# Changing a minibinder against a DUF6429 protein

The target is a DUF6429 domain-containing protein from Eubacteriales.

Target sequence: MREEKTSPKEAINELSLLLMYLTRFSHQDRFSLEENKAWKGYPFHALDDLEEEGLIDQGSHRSKSVHIYEEGLEKAKELLVKYNIKDWDE

Starting binder sequence: DDDDDEEEEEEEFEFFDDEDLEEMRKHFGGNSAENIIKVLKTFKKIVKKNPGDPELKKAYKRLKKVVKKQVAKFAPVLSKELLEEFEKLLKS

All structures and shifts in binding described here are computational predictions, unconfirmed by measurement.

## 1. T42I

Binder Thr42, in helix 3, rests against target Leu15 and Tyr83. Is T42I predicted to improve on the starting design?

Result: No, it is a step backward, and the starting design remains the running best. Isoleucine keeps both partners, and binder Phe15 gains contact with target His27, so the contacts do not explain the decline.

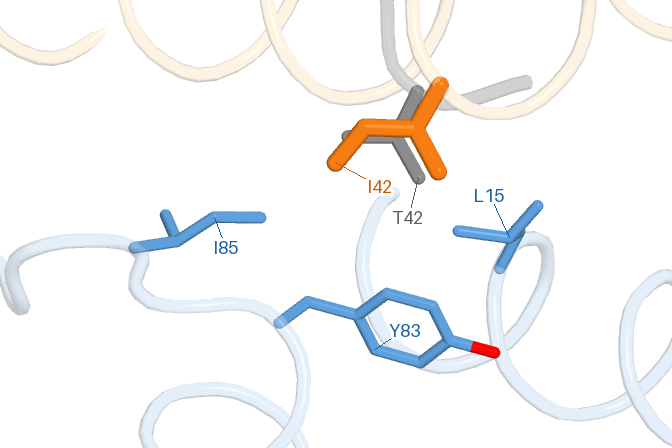
T42I is shown with the old side chain in gray, the new one in orange and target Leu15, Tyr83 and Ile85 in blue. Only one of the repeated predictions is pictured each time, with dashes for its possible hydrogen bonds; the description keeps to bonds found in a majority of the models.

## 2. E12L

Binder Glu12, in helix 1, makes no lasting target contact. Is predicted binding worse or better with E12L?

Result: Worse, so the change is dropped. The variant cannot be placed reliably on the target, leaving the cause uncertain.

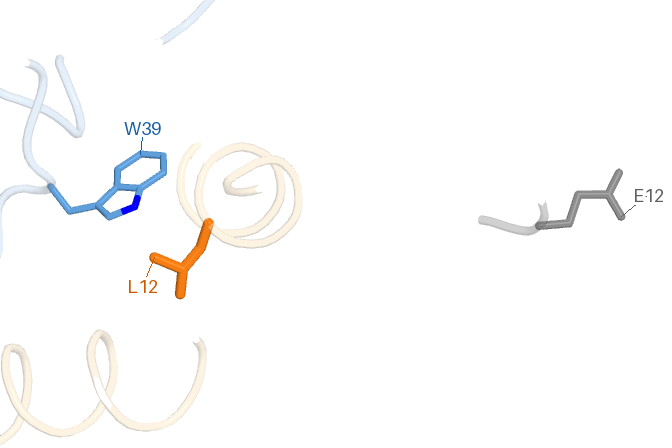
E12L is overlaid on the earlier design's pose, beside target Trp39.

## 3. M24Q

Binder Met24, in helix 2, has no consistent target partner. Would you estimate that M24Q strengthens, weakens or preserves binding?

Result: It strengthens predicted binding and enters the running best. Gln24 lies against target Phe25, and binder Phe15 meets target His27. Glutamine may suit an interface edge, where it can touch a ring while keeping its amide hydrated.

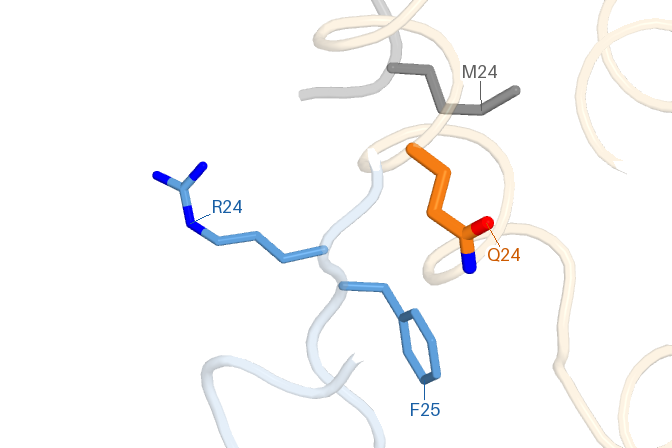
M24Q appears with target Arg24 and Phe25.

## 4. V66L

Binder Val66, in helix 4, sits against target loop residues Gly41 and Tyr42. What impact does V66L have on predicted binding strength?

Result: It decreases, so valine stays. Leucine touches the same residues, while binder Phe15 loses target His27. The longer side chain may fit this loop less comfortably.

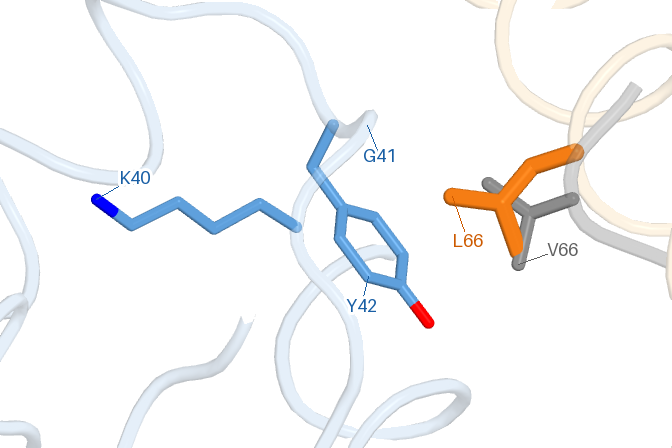
V66L appears with target Lys40, Gly41 and Tyr42.

## 5. F13Y, F16L and T42I

In a binder loop, Phe13 touches target Trp39, and Phe16 touches target Phe25 and Trp39. Binder Thr42 meets target Tyr83. Is this variant predicted to improve on the running best?

Result: No, it is roughly equal and is set aside. The binder shifts: Tyr13 disengages, Leu16 keeps only Trp39, and binder Phe15 and Asp20 lose target His27. Ile42 adds target Leu15 and Ile85, hydrophobic packing that may offset those losses.

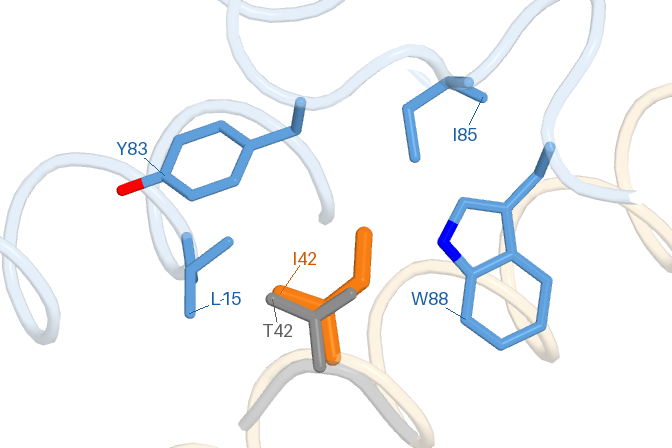
T42I appears with target Leu15, Tyr83, Ile85 and Trp88.

## 6. E9L, E12K and N35S

Binder Glu9 and Glu12 now touch target Lys64, with Glu12 also meeting target Trp39. In helix 3, binder Asn35 contacts target Leu22, Ile85 and Lys86. Is predicted binding worse or better with these changes?

Result: Better, and all three are carried forward. Leu9 and Lys12 lack stable contacts, and binder Phe15 and Phe16 lose target His27 and Trp39, respectively. Ser35 keeps Leu22 and a hydrogen bond to the Lys86 backbone, while binder Ser32 gains one to the Leu22 backbone. The smaller Ser35 may let helix 3 settle closer, although no change is tested alone.

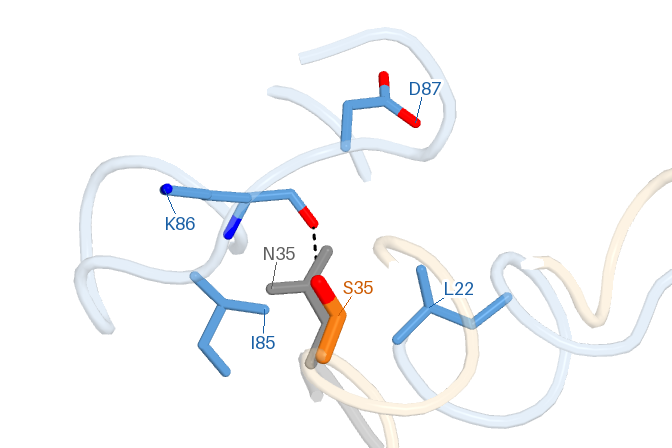
N35S appears with target Leu22, Ile85, Lys86 and Asp87.

## 7. D20S, S35E and L40I

Binder Asp20, in helix 2, touches target Phe25 and hydrogen-bonds to target His27. Binder Ser35 engages target Leu22 and Lys86, while binder Leu40 grazes target Leu19. Would you expect these changes to strengthen, weaken or preserve binding?

Result: They preserve it, by this estimate, and are not kept. Ile40 leans on Leu19, and Glu35 trades Leu22 for target Ile85 while retaining Lys86. Ser20 only brushes target Ser26, and binder Ser32 loses its hydrogen bond. Gains and losses may cancel.

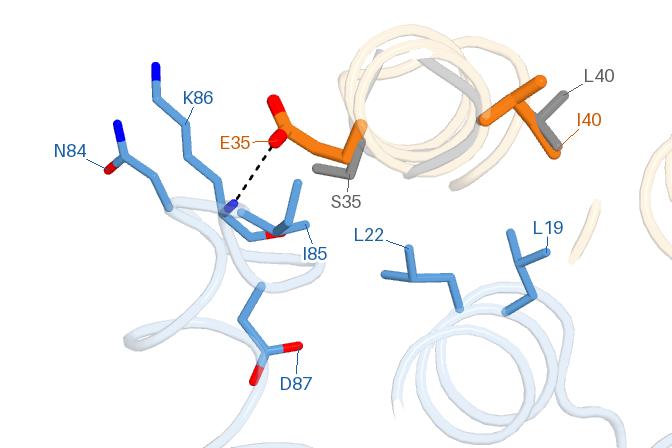
S35E and L40I appear with target Leu19, Leu22, Ile85 and Lys86.

## 8. H27N, S32V and I36V

Binder His27, in helix 2, touches target Arg24 and Trp88 and bonds to the Arg24 backbone. Binder Ser32 bonds to target Leu22, and binder Ile36 covers target Leu19, Leu22 and Thr23. How do these changes affect predicted binding strength?

Result: It is essentially unaffected, and the running best stands. Asn27 keeps only Trp88, and Val36 loses Thr23. Val32 replaces a hydrogen bond with nonpolar contact against Leu22 and Trp88, possibly compensating.

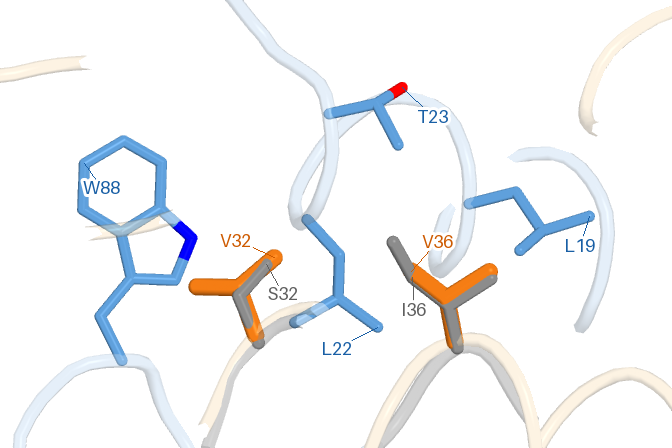
I36V and S32V appear with target Leu19, Leu22, Thr23 and Trp88.

## 9. T42F, L63I and V67Y

Binder Thr42 touches target Tyr83. In helix 4, Leu63 and Val67 share target Leu19, with Leu63 also reaching target Tyr42 and Pro43. Is this variant a predicted improvement?

Result: No, it is roughly equal and is not adopted. Phe42 adds target Leu15 and Ile85, and Tyr67 hydrogen-bonds to target Tyr42. Ile63 loses Leu19, and reduced packing along helix 4 may balance the gains.

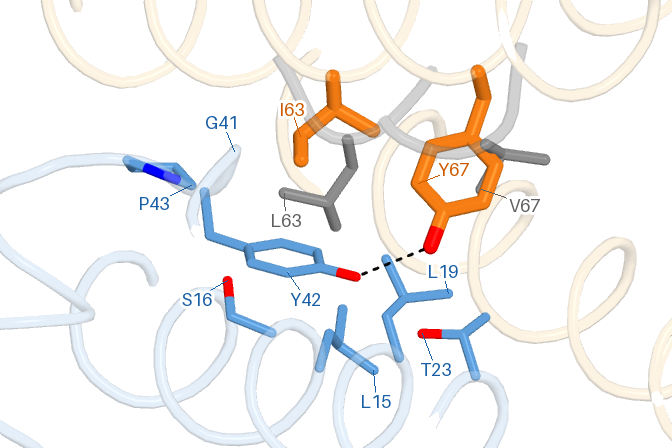
L63I and V67Y appear with target Leu19, Tyr42 and Pro43.

## 10. H27L, V66S and Q70E

Binder His27 engages target Arg24 and Trp88. In helix 4, Val66 meets target Gly41 and Tyr42, and Gln70 meets target Thr23. Is predicted binding worse or better with these changes?

Result: Far worse, and they are discarded. The binder moves, Leu27 disengages, Ser66 only skims Gly41, and binder Arg62 loses target Gly41 and Pro43. Glu70 hydrogen-bonds to target Trp39. Losing histidine's backbone bond and valine's nonpolar packing plausibly outweighs that gain.

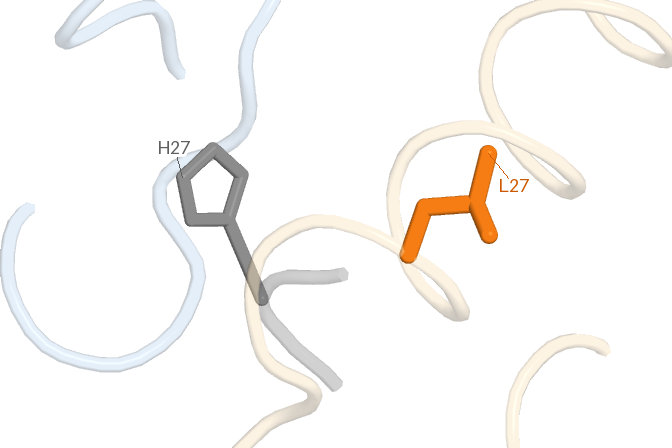
H27L is shown with the old binder overlaid on the new pose and no target residue near enough to draw.

## 11. I36L, F43S and Q70E

In helix 3, binder Ile36 covers target Leu19, Leu22 and Thr23, and binder Phe43 covers target Ile12 and Leu15. Binder Gln70 also touches Thr23. Is this variant estimated to strengthen, weaken or preserve binding?

Result: It preserves predicted binding and is not kept. In a shifted pose, Leu36 retains only Leu22, Ser43 makes faint contact, and Glu70 keeps Thr23. New packing by binder Lys38, Thr42 and Ile46 may compensate. Tolerance of Q70E here hints that variant 10 suffers mainly from its other changes.

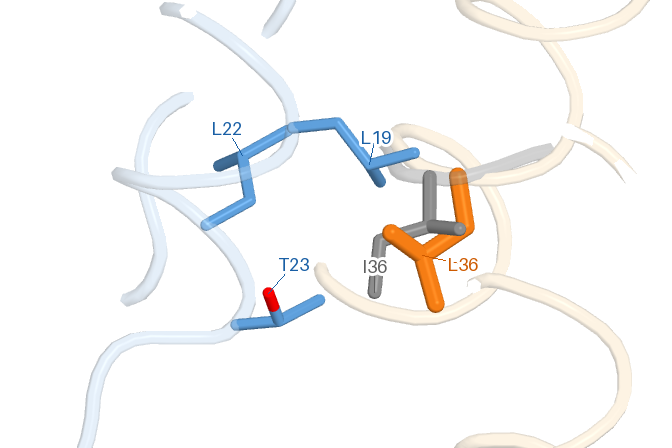
I36L appears with target Leu19, Leu22 and Thr23.

## 12. D5E

Binder Asp5, in helix 1, has no regular target partner. What impact does D5E have on predicted binding strength?

Result: Essentially none, so aspartate stays. Glu5 also finds no partner, and keeping the same charge probably disturbs little.

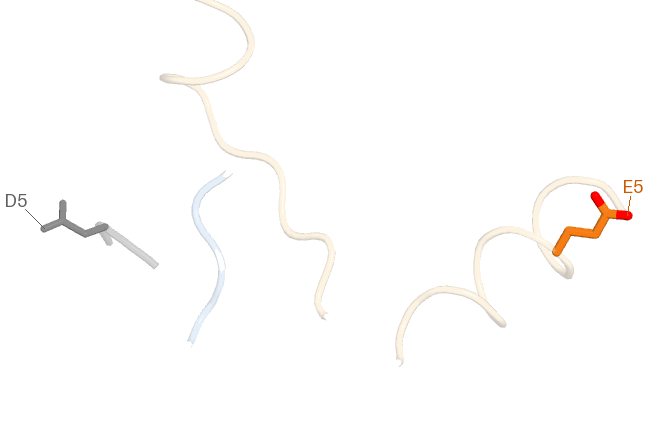
D5E is shown with the old binder overlaid on the new pose and no target residue in range.

## 13. Q70M

Binder Gln70 lies against target Thr23. Is Q70M predicted to improve on the running best?

Result: No, it is roughly equal, and glutamine stays. Met70 keeps Thr23 and adds target Trp39, but binder Leu63 loses target Pro43, perhaps an even trade.

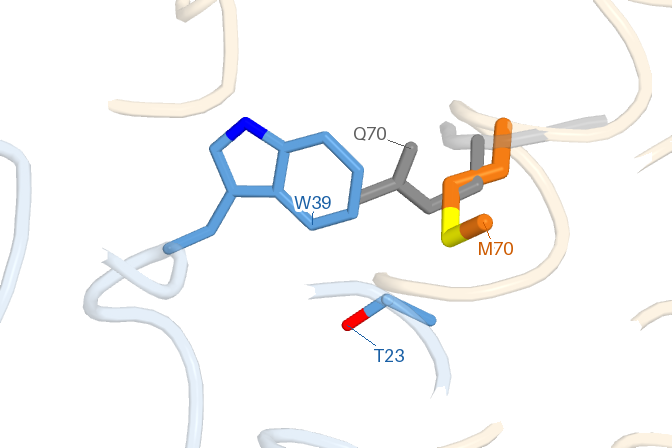
Q70M appears with target Thr23 and Trp39.

## 14. L9F, D20Y and L63M

Binder Leu9 has no lasting contact, binder Asp20 engages target Phe25 and His27, and binder Leu63 touches target Leu19, Tyr42 and Pro43. Is predicted binding worse or better with these changes?

Result: Better, making this the running best. Phe9 reaches target Trp39, while Tyr20 disengages. Met63 gives up Pro43 but adds target Leu15 and Ser16. Aromatic packing and methionine's flexible reach may both help, though their contributions cannot be separated.

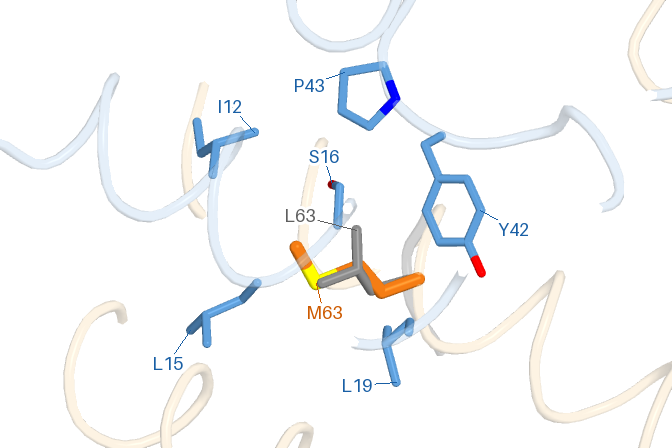
L63M appears with target Leu15, Ser16, Leu19, Tyr42 and Pro43.

## 15. F16L

Binder loop residue Phe16 now lacks a consistent target contact. Would you expect F16L to strengthen, weaken or preserve binding?

Result: It preserves it, by this estimate, and is not adopted. Leu16 is equally unengaged, suggesting that the ring matters little in this pose.

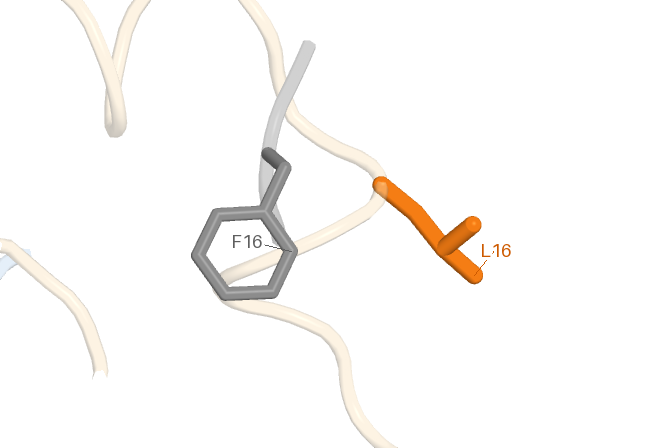
F16L is shown with the old binder overlaid on the new pose and no target residue nearby.

## 16. D5E, M63N and L89I

The backbone of binder Asp5 now hydrogen-bonds to target Lys64. Binder Met63 spans target Leu15, Ser16, Leu19 and Tyr42, while binder Leu89, in helix 5, has no stable contact. How do these changes affect predicted binding strength?

Result: It is about the same, so the running best stands. Neither Glu5 nor Ile89 engages the target. Asn63 loses Leu15 but hydrogen-bonds to Ser16, which may repay the lost packing.

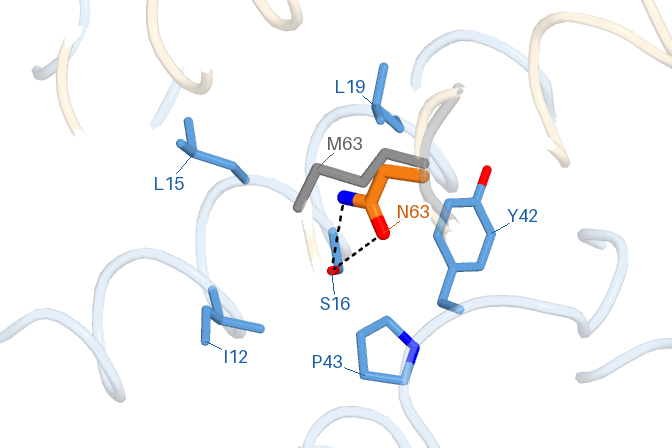
M63N appears with target Leu15, Ser16, Leu19 and Tyr42.

## 17. D1S, F43I and V67F

The binder's terminal Asp1 has no regular partner. Binder Phe43 covers target Ala11, Ile12 and Leu15, and binder Val67 touches target Leu19. Is this variant a predicted improvement?

Result: No, it is a step backward and is dropped. Ser1 stays unengaged, Ile43 loses Ala11, and Phe67 adds target Thr23 and Tyr42. The binder shifts, separating its Ala59 from target Ile12 and its Arg62 from target Gly41 and Pro43. Redistributed bulk may unseat helix 4, but no single change can be blamed.

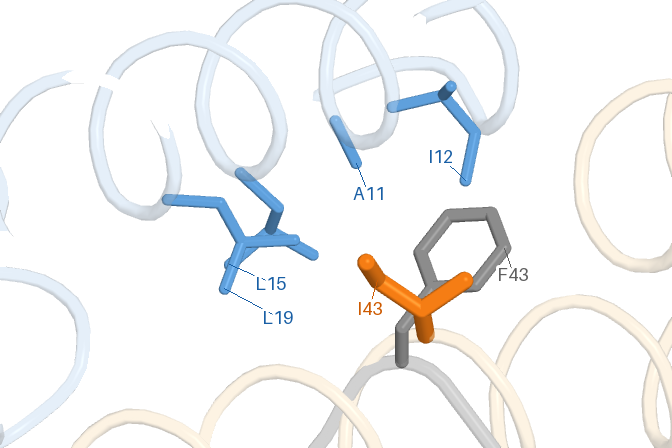
F43I appears with target Ala11, Ile12, Leu15 and Leu19.

## What the predictions favor

The overall best is variant 14, predicted to bind far better than the start, from which it differs by E9F, E12K, D20Y, M24Q, N35S and L63M.

Final binder sequence: DDDDDEEEFEEKFEFFDDEYLEEQRKHFGGNSAESIIKVLKTFKKIVKKNPGDPELKKAYKRMKKVVKKQVAKFAPVLSKELLEEFEKLLKS

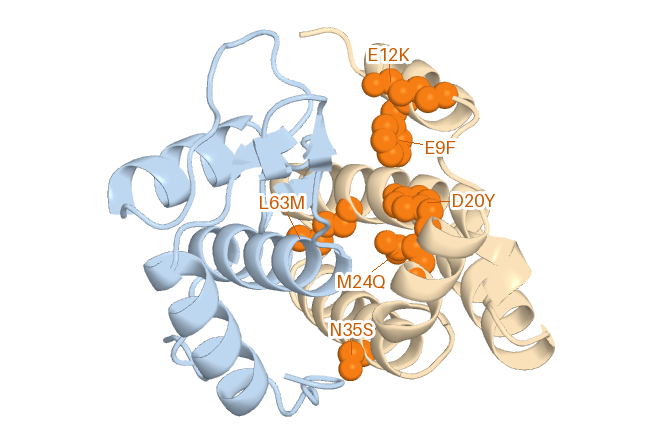
The final complex shows the target in pale blue, the binder in pale orange and side chains that differ from the start as orange spheres.

The predictions favor a largely nonpolar face on binder helices 3 and 4. Binder Ile36, Val39, Phe43, Leu56, Ala59, Met63 and Val67 cover the target helix running from Pro8 to Thr23. Against the target's Gly41 to Pro43 loop, they favor compact Val66 and the backbone hydrogen bonds supplied by binder Arg62.

Around this core, the binder's polar Gln24 is the only gain isolated by a single change. Small Ser35 by the target Lys86 backbone, aromatic Phe9 against target Trp39 and flexible Met63 are favored within combinations, and binder position 63 also accepts hydrogen-bonding asparagine alongside other changes.

The predictions disfavor E12L, T42I and V66L as single changes, the combination of D1S, F43I and V67F, and especially that of H27L, V66S and Q70E. Extra hydrophobic bulk brings no dependable predicted gain, particularly when existing contacts along helix 4 are lost.